The target is chemotaxis protein CheY from Bacteroidota.

Target sequence: MSEVKRCLIIDDDPDDQEIFMMCVKNLDNSIDCKTSGDGVEAIALLGSDGEVAPDYIFIDVNMPRMNGIECLTEIRKIEKLNDTRIFMYSTTAEEKRVNESKKLGAEDFIVKPIRMSELKEKLRHIFQSSVE

Starting nanobody, numbered sequentially along the chain: QVQLQESGGGSVQAGGSLRLSCVASGSIREIIVFDWYRQAPGKQRELVAGILSSGTTSYGDFVKGRFTISRDNAKNTVYLQMDSLKPEDTAVYYCAAYILTLRGHVPFYWGHGTQVTVSS

Predicted starting complex, target first:
């Protein structure tokens, strides 16, 4: 039996968090997905003693205090997260930012879809892709 | 162990300036965020300014360009230059930080505080 998959969405917009969480729940209710509205809070949570590393992290690029690129940079310094699959999750995809994020260790850069069905399909692909 | 120690507080007349410093010492891999908070008597502690290891800064709305935060990563030190001080700025100022430790954890630390008193 496979372990429960764990997911974290880091996004300062509560509406975008809610849409993301609804999509995850509809796809696979067994996925344990948490939210954080602040990059600094997210890093503190991820770096706390006893916190289990998530399998997936999705990071909004445009956040106050600490943007998604800065957040990604700090997350990749935390050794227990070395195998965590990290995705940028943004309203727009500028080529420079896409390339920068991949150099820093993001697996992919996802443009936030307008339709929930498009988000569900993107997430389905990600959650079903495996490293067996 | 990590400790934060503030210095540079004191008394000054309205319109004056003070420069606060805070030194972090101990088992530090990186100081992810340095923050300054303040707490006036009878009020809640409030964020004054913050600075990331990248150099990105943020300020509370009440600062209105009067304060400048900076950091020296080589010395594990953060500074708060406070200009055009007002009596309303009278408070205990606290240094705080999220610090990546050598063990790979990111705990939050507070300093002991330094008193700033601005007389009219």
């Amino acid at each position: 039996m496979s372990e429960v998959k764990r997911c974290l969405i880091i996004d300062d917009d509560p509406d975008d968090q809610e849409i993301f969480m609804m999509c995850v729940k509809n796809l696979d209710n067994s996925i344990d997905c948490k939210t954080s509205g602040d990059g600094v809070e997210a890093i503190a949570l991820l770096g706390s003693d006893g916190e289990v590393a998530p399998d997936y992290i999705f990071i909004d690029v445009n956040m106050p205090r600490m943007n998604g690129i800065e957040c990604l940079t700090e997350i990749r310094k935390i050794e227990k997260l070395n195998d965590t699959r990290i995705f940028m999750y943004s309203t727009t995809a500028e080529e420079k930012r896409v390339n920068e994020s991949k150099k820093l260790g993001a697996e992919d850069f996802i443009v936030k879809p307008i339709r929930m069905s498009e988000l569900k399909e993107k997430l389905r692909h990600i959650f079903q892709s495996s490293v067996e | 162990q990590v400790q934060l120690q503030e210095s540079g507080g004191g008394s000054v007349q309205a319109g004056g300036s003070l420069r606060l410093s805070c030194v972090a010492s101990g088992s530090i891999r990186e100081i992810i965020v340095f923050d300054w908070y303040r707490q006036a008597p009878g009020k809640q502690r409030e964020l004054v300014a913050g600075i990331l290891s990248s150099g990105t800064t943020s300020y509370g709305d009440f600062v209105k360009g009067r304060f400048t935060i900076s950091r020296d990563n080589a010395k594990n030190t953060v500074y708060l230059q406070m200009d055009s001080l007002k009596p309303e700025d009278t408070a205990v100022y606290y240094c705080a930080a999220y610090i990546l430790t050598l063990r790979g954890h990111v705990p939050f630390y507070w300093g002991h505080g330094t008193q700033v008193t601005v007389s009219s």

All structures and effects on binding described here are computed predictions, and none comes from a laboratory measurement.

## Design 1: F108L

The change F108L, in the binder's CDR3 loop, is predicted to be helpful relative to the starting design. Neither the phenylalanine nor the smaller leucine keeps up any contact with the target, so the contacts do not explain the gain. F108L is carried forward, and this becomes the best design so far.

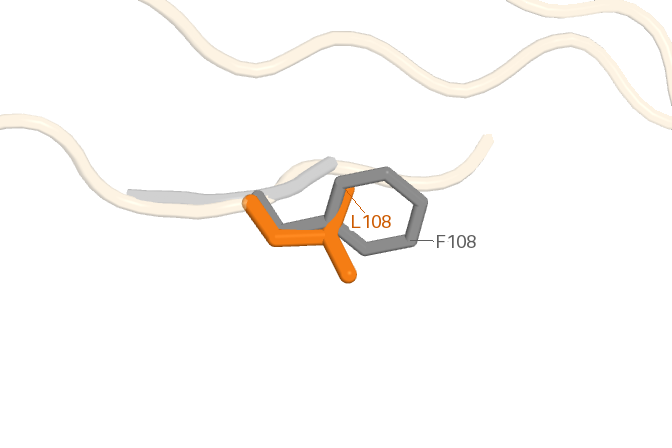
F108L, with the old side chain in gray and the new one in orange; target residues, blue in close-ups, are too distant to appear here. Each close-up shows one of several predicted models, with close polar atoms joined by dashes; the discussion ignores those that don't recur across predictions.

## Design 2: S53N and Y98F

Adding S53N in CDR2 and Y98F in CDR3 to the best design so far is predicted to be harmful. N53 keeps the serine's hydrogen bond to target E74, and F98 lies against target V40 and A44 as the tyrosine does. Elsewhere, binder E30 stops packing against target K77. That loss may contribute, but the two changes cannot be told apart, and neither is kept.

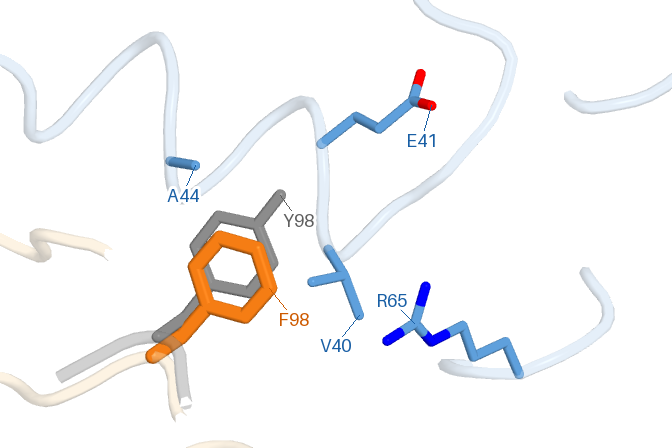
Y98F beside target V40, E41, A44 and R65.

## Design 3: E30N and I32F

The CDR1 changes E30N and I32F are together predicted to be harmful. N30 gives up the salt bridge and packing with target K77, while a hydrogen bond replaces the like-charge approach to target E74. F32 extends the isoleucine's contact with E74 to target I43 and I78. The broader packing may fail to repay the lost salt bridge, or the ring may fit poorly. Both changes are dropped.

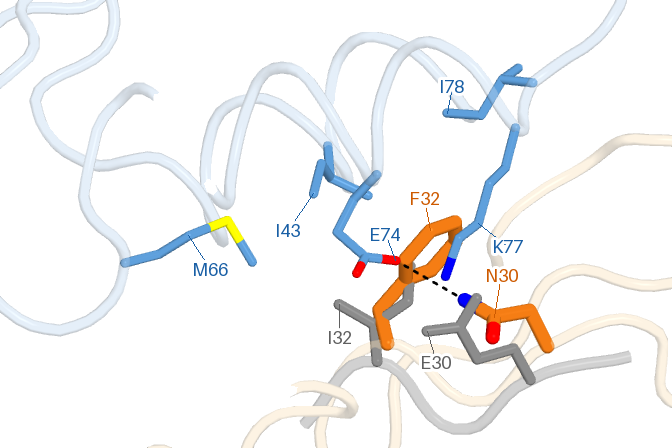
I32F and E30N with target I43, M66, E74, K77 and I78.

## Design 4: I32V and L100D

Pairing I32V with the CDR3 change L100D is predicted to be very harmful. Beforehand, I32 rests against target E74 and L100 grazes target K77. The variant cannot be placed reliably on the target, so its contacts are unknown. Both changes remove nonpolar surface, which may matter more than any attraction between the new aspartate and K77. Neither is retained.

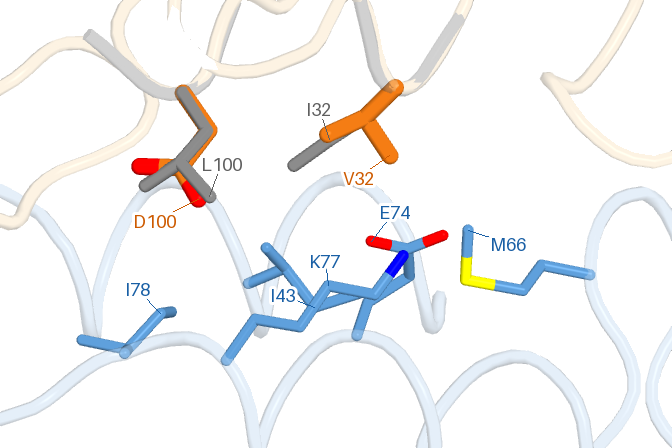
I32V and L100D laid onto the earlier design's pose, near target I43, M66, E74, K77 and I78.

## Design 5: V33W

On its own, V33W in CDR1 is predicted to be very harmful and is discarded. The valine makes a compact hydrophobic contact with target V40, whereas the tryptophan variant has no dependable modelled placement. A plausible reading is that an indole ring is too large for the space beside V40.

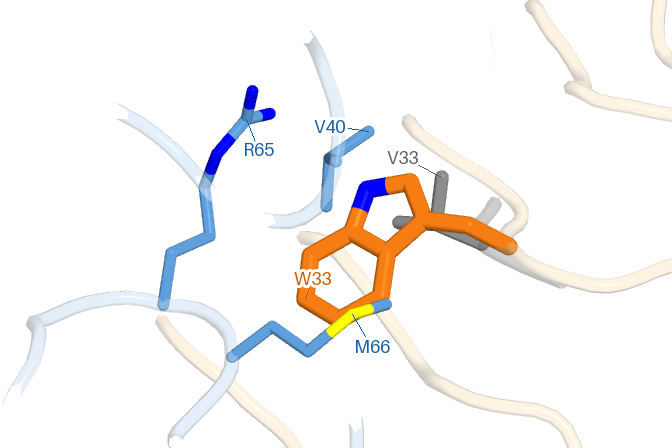
V33W with target V40, R65 and M66.

## Design 6: I32V and T56D

A strongly harmful effect is predicted when I32V is combined with T56D in CDR2. V32 still packs against target E74. At binder position 56, however, a hydrogen bond to target E70 gives way to a carboxylate close to that glutamate. Charge repulsion is the more evident explanation, although a cost from shortening I32 cannot be excluded. The pair is set aside.

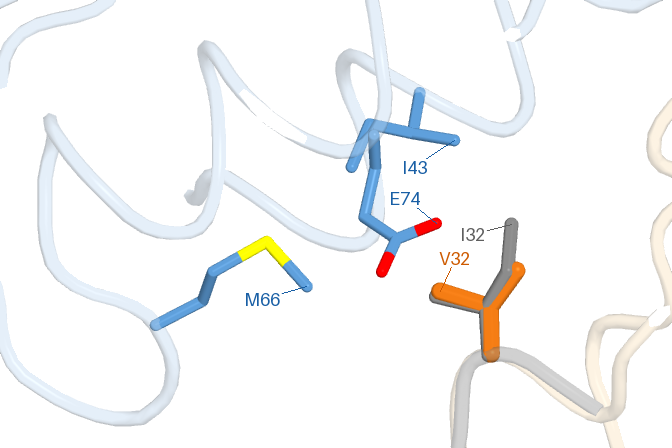
I32V with target I43, M66 and E74.

## Design 7: E30D and V33A

Shortening two CDR1 side chains, through E30D and V33A, is predicted to be harmful. Like the glutamate, D30 forms a salt bridge with target K77 while lying near the negative charge of target E74. A33 still touches target V40. The partners are thus unchanged, though alanine may fill the space less well than valine. This design is not taken further.

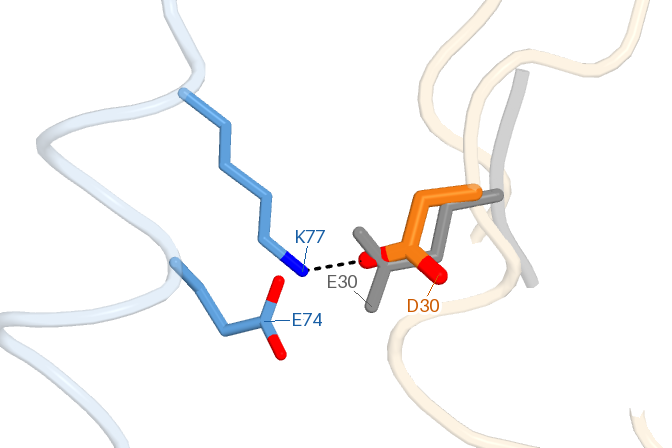
E30D with target E74 and K77.

## Design 8: H105P

In CDR3, H105P is predicted to be very harmful and is not adopted. The histidine packs against target D49, but the proline only brushes D49 and G47. Proline also restricts the backbone, and may distort the loop next to binder V106, which makes a main-chain hydrogen bond with target G47.

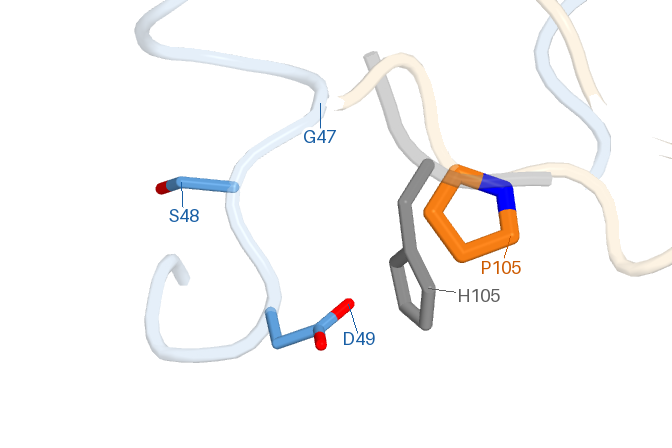
H105P beside target G47, S48 and D49.

## Design 9: S53D

The single change S53D is predicted to be harmful, so the serine stays. Its hydroxyl hydrogen-bonds to target E74, whereas the aspartate brings a negative charge up to that residue. An ionized aspartate side chain cannot donate a hydrogen bond, so the likely cost is an attraction exchanged for a repulsion.

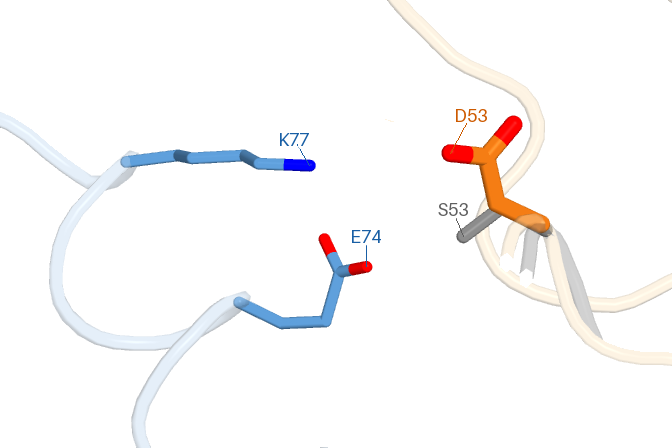
S53D with target E74 and K77.

## Design 10: R29D and L100D

Introducing R29D in CDR1 along with L100D is predicted to be very harmful. In the best design so far, R29 hydrogen-bonds to the backbone of target K77, and L100 lightly touches the same residue. The variant yields no trustworthy arrangement of the complex and is dropped. Designs 4 and 10 together hint that aspartate suits position 100 poorly, but neither isolates it.

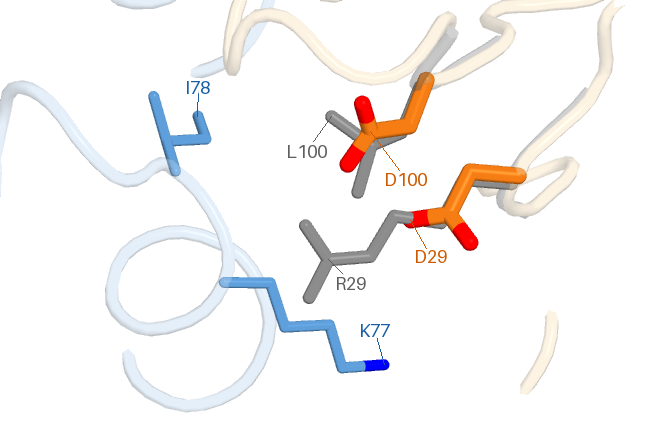
R29D and L100D laid onto the earlier design's pose, near target K77 and I78.

## Design 11: D35Q and S53T

D35Q in CDR1 and S53T are jointly predicted to be very harmful. The original D35 forms a salt bridge with target R65, and S53 hydrogen-bonds to target E74. The variant's position is too uncertain to assign contacts. Because threonine keeps a hydroxyl while glutamine loses the charge, the salt bridge is a reasonable but unproven suspect. Neither change is kept.

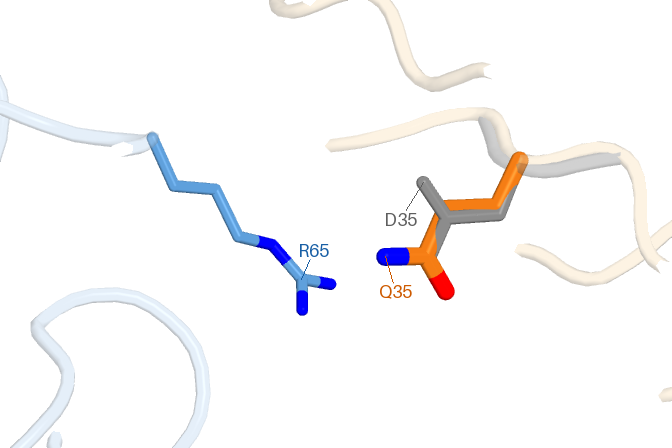
D35Q laid onto the earlier design's pose, beside target R65.

## Design 12: E30D

Made alone, E30D is predicted to be harmless, leaving the result about level with the best design so far, which it does not replace. D30 preserves both the salt bridge to target K77 and the proximity to target E74. Binder I32 gains packing against target I43, and binder L100 against K77, with no clear benefit. This points to V33A as the source of the harm in design 7, at least alongside D30.

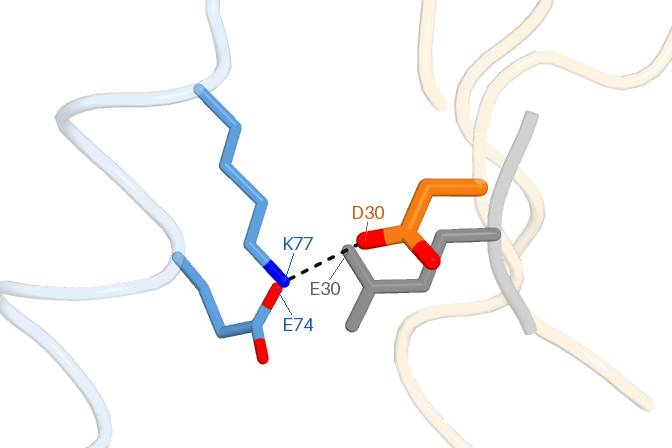
E30D near target E74 and K77.

## Design 13: S53L

The prediction for S53L is strongly harmful, and the change is rejected. Leucine loses the hydrogen bond to target E74 and makes only glancing contact with target K77. A bulky nonpolar group probably leaves that carboxylate without its partner while offering little packing in return.

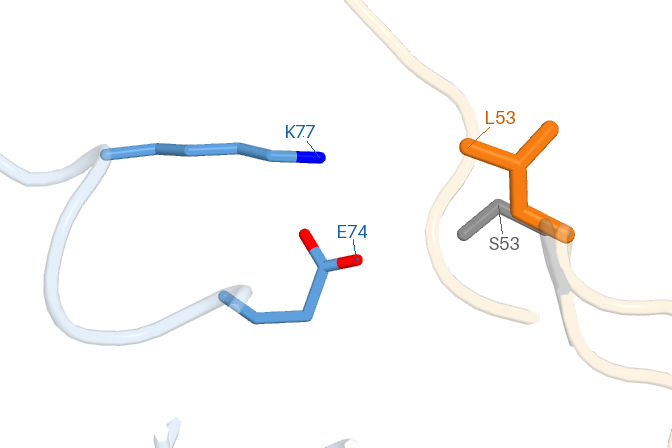
S53L with target E74 and K77.

## Design 14: G104Y

Placing a ring in CDR3 with G104Y is predicted to be harmful. The glycine sits at the edge of contact with target G47 and I78, while the tyrosine packs against target E79. The new contact may be outweighed by a loss of the backbone freedom that glycine gives a loop. G104 remains.

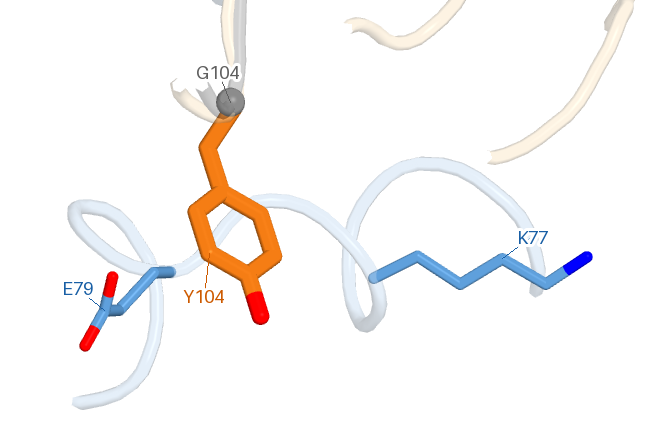
G104Y with target K77 and E79.

## Design 15: L100Y

L100Y is predicted to be very harmful and is not carried forward. The leucine skims target K77, and the larger tyrosine still only skims K77 and I78. Further away, binder T56 gains packing with target E70 and binder H105 gains a hydrogen bond to target D49, but binder S54 loses its hydrogen bond to E70. These remote effects suggest that accommodating the ring shifts the binder unfavorably.

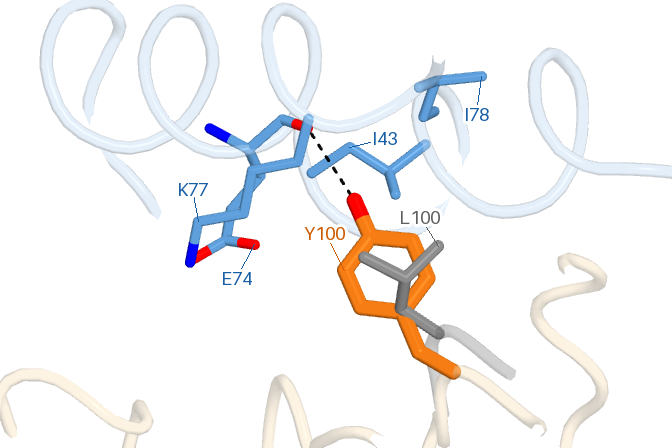
L100Y with target I43, E74, K77 and I78.

## Design 16: R29Y and D35W

Two aromatic replacements, R29Y and D35W, are predicted to be very harmful in combination. They remove the arginine that bonds to the backbone of target K77 and the aspartate that pairs with target R65, and no reliable binding geometry emerges. As in design 11, losing the charge at position 35 may be responsible, but a second change again prevents attribution. Both are discarded.

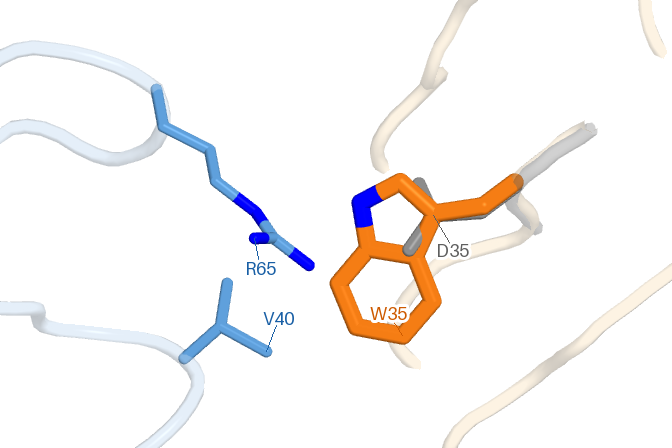
D35W laid onto the earlier design's pose, near target V40 and R65.

## Design 17: E30D and H105V

Combining E30D with H105V is predicted to be helpful, and both changes are kept. D30 retains the salt bridge to target K77 and stays near target E74, while V105 packs against target D49 as the histidine does. Binder I32, S54 and L100 gain packing against target I43, E70 and K77, respectively.

The I32 and L100 gains also appear with E30D alone, which makes little difference, so the comparison credits H105V in this background. A compact valine may seat the loop better than histidine while preserving the contact that proline weakens.

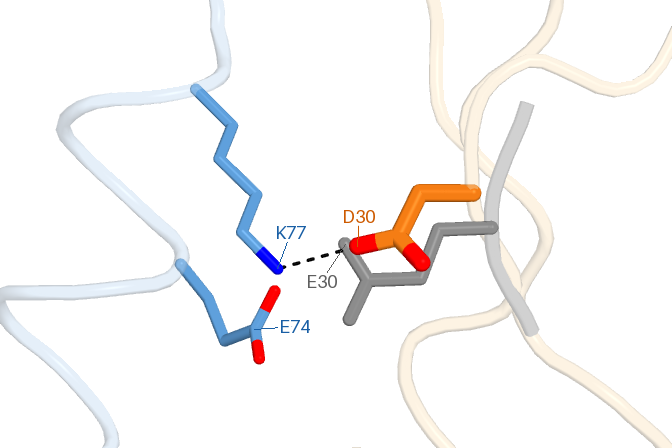
E30D beside target E74 and K77.

## The best design overall

Design 17 is the best overall. It carries E30D, H105V and F108L and is predicted to be a large improvement on the starting nanobody, although confidence in its modelled interface is only moderate.

Final sequence: QVQLQESGGGSVQAGGSLRLSCVASGSIRDIIVFDWYRQAPGKQRELVAGILSSGTTSYGDFVKGRFTISRDNAKNTVYLQMDSLKPEDTAVYYCAAYILTLRGVVPLYWGHGTQVTVSS

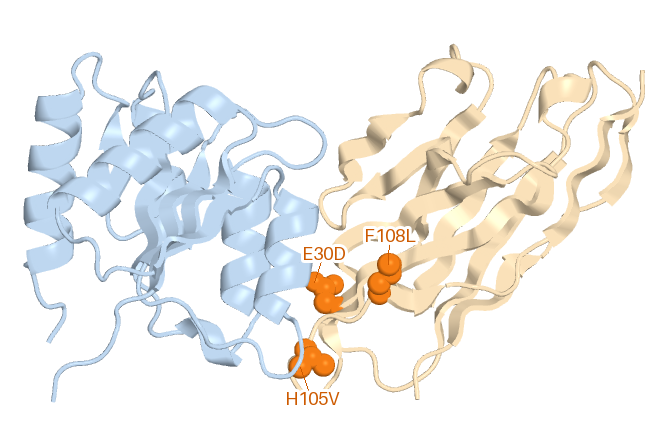
The final complex, with the target in pale blue, the binder in pale orange and the side chains changed by E30D, H105V and F108L as orange spheres.

## What the predictions favor

The predictions favor acidic binder residues at the two salt bridges: aspartate or glutamate at position 30 for target K77, and aspartate at 35 for target R65. Opposite the target's acidic E70 and E74, they favor small, neutral hydrogen-bond donors, supplied by binder S53, S54 and T56. Single changes support this directly at position 53, whereas the need for each salt bridge is inferred from paired changes.

Packing comes from binder I32 against target I43 and E74, L52 against M66 and E70, Y98 against V40 and A44, and L100 against K77. Binder V105 meets target D49, and binder V106 lies against target I43, G47 and I78, with a main-chain hydrogen bond to G47. Aliphatic side chains of modest size are favored at 32, 100 and 105, while L52 and V106 are supported by their contacts alone. Valine is preferred to alanine or tryptophan at 33, and leucine to phenylalanine at 108, although neither position is among the final design's main contacts.

The predictions disfavor aspartate or leucine at binder position 53, proline at 105, and large aromatic rings at 33, 100 and 104. Aspartate at 56 or 100 is also suspect, on evidence from paired changes. Extra contacts alone are a poor guide against this target, since several designs gain them and are still predicted to fare worse.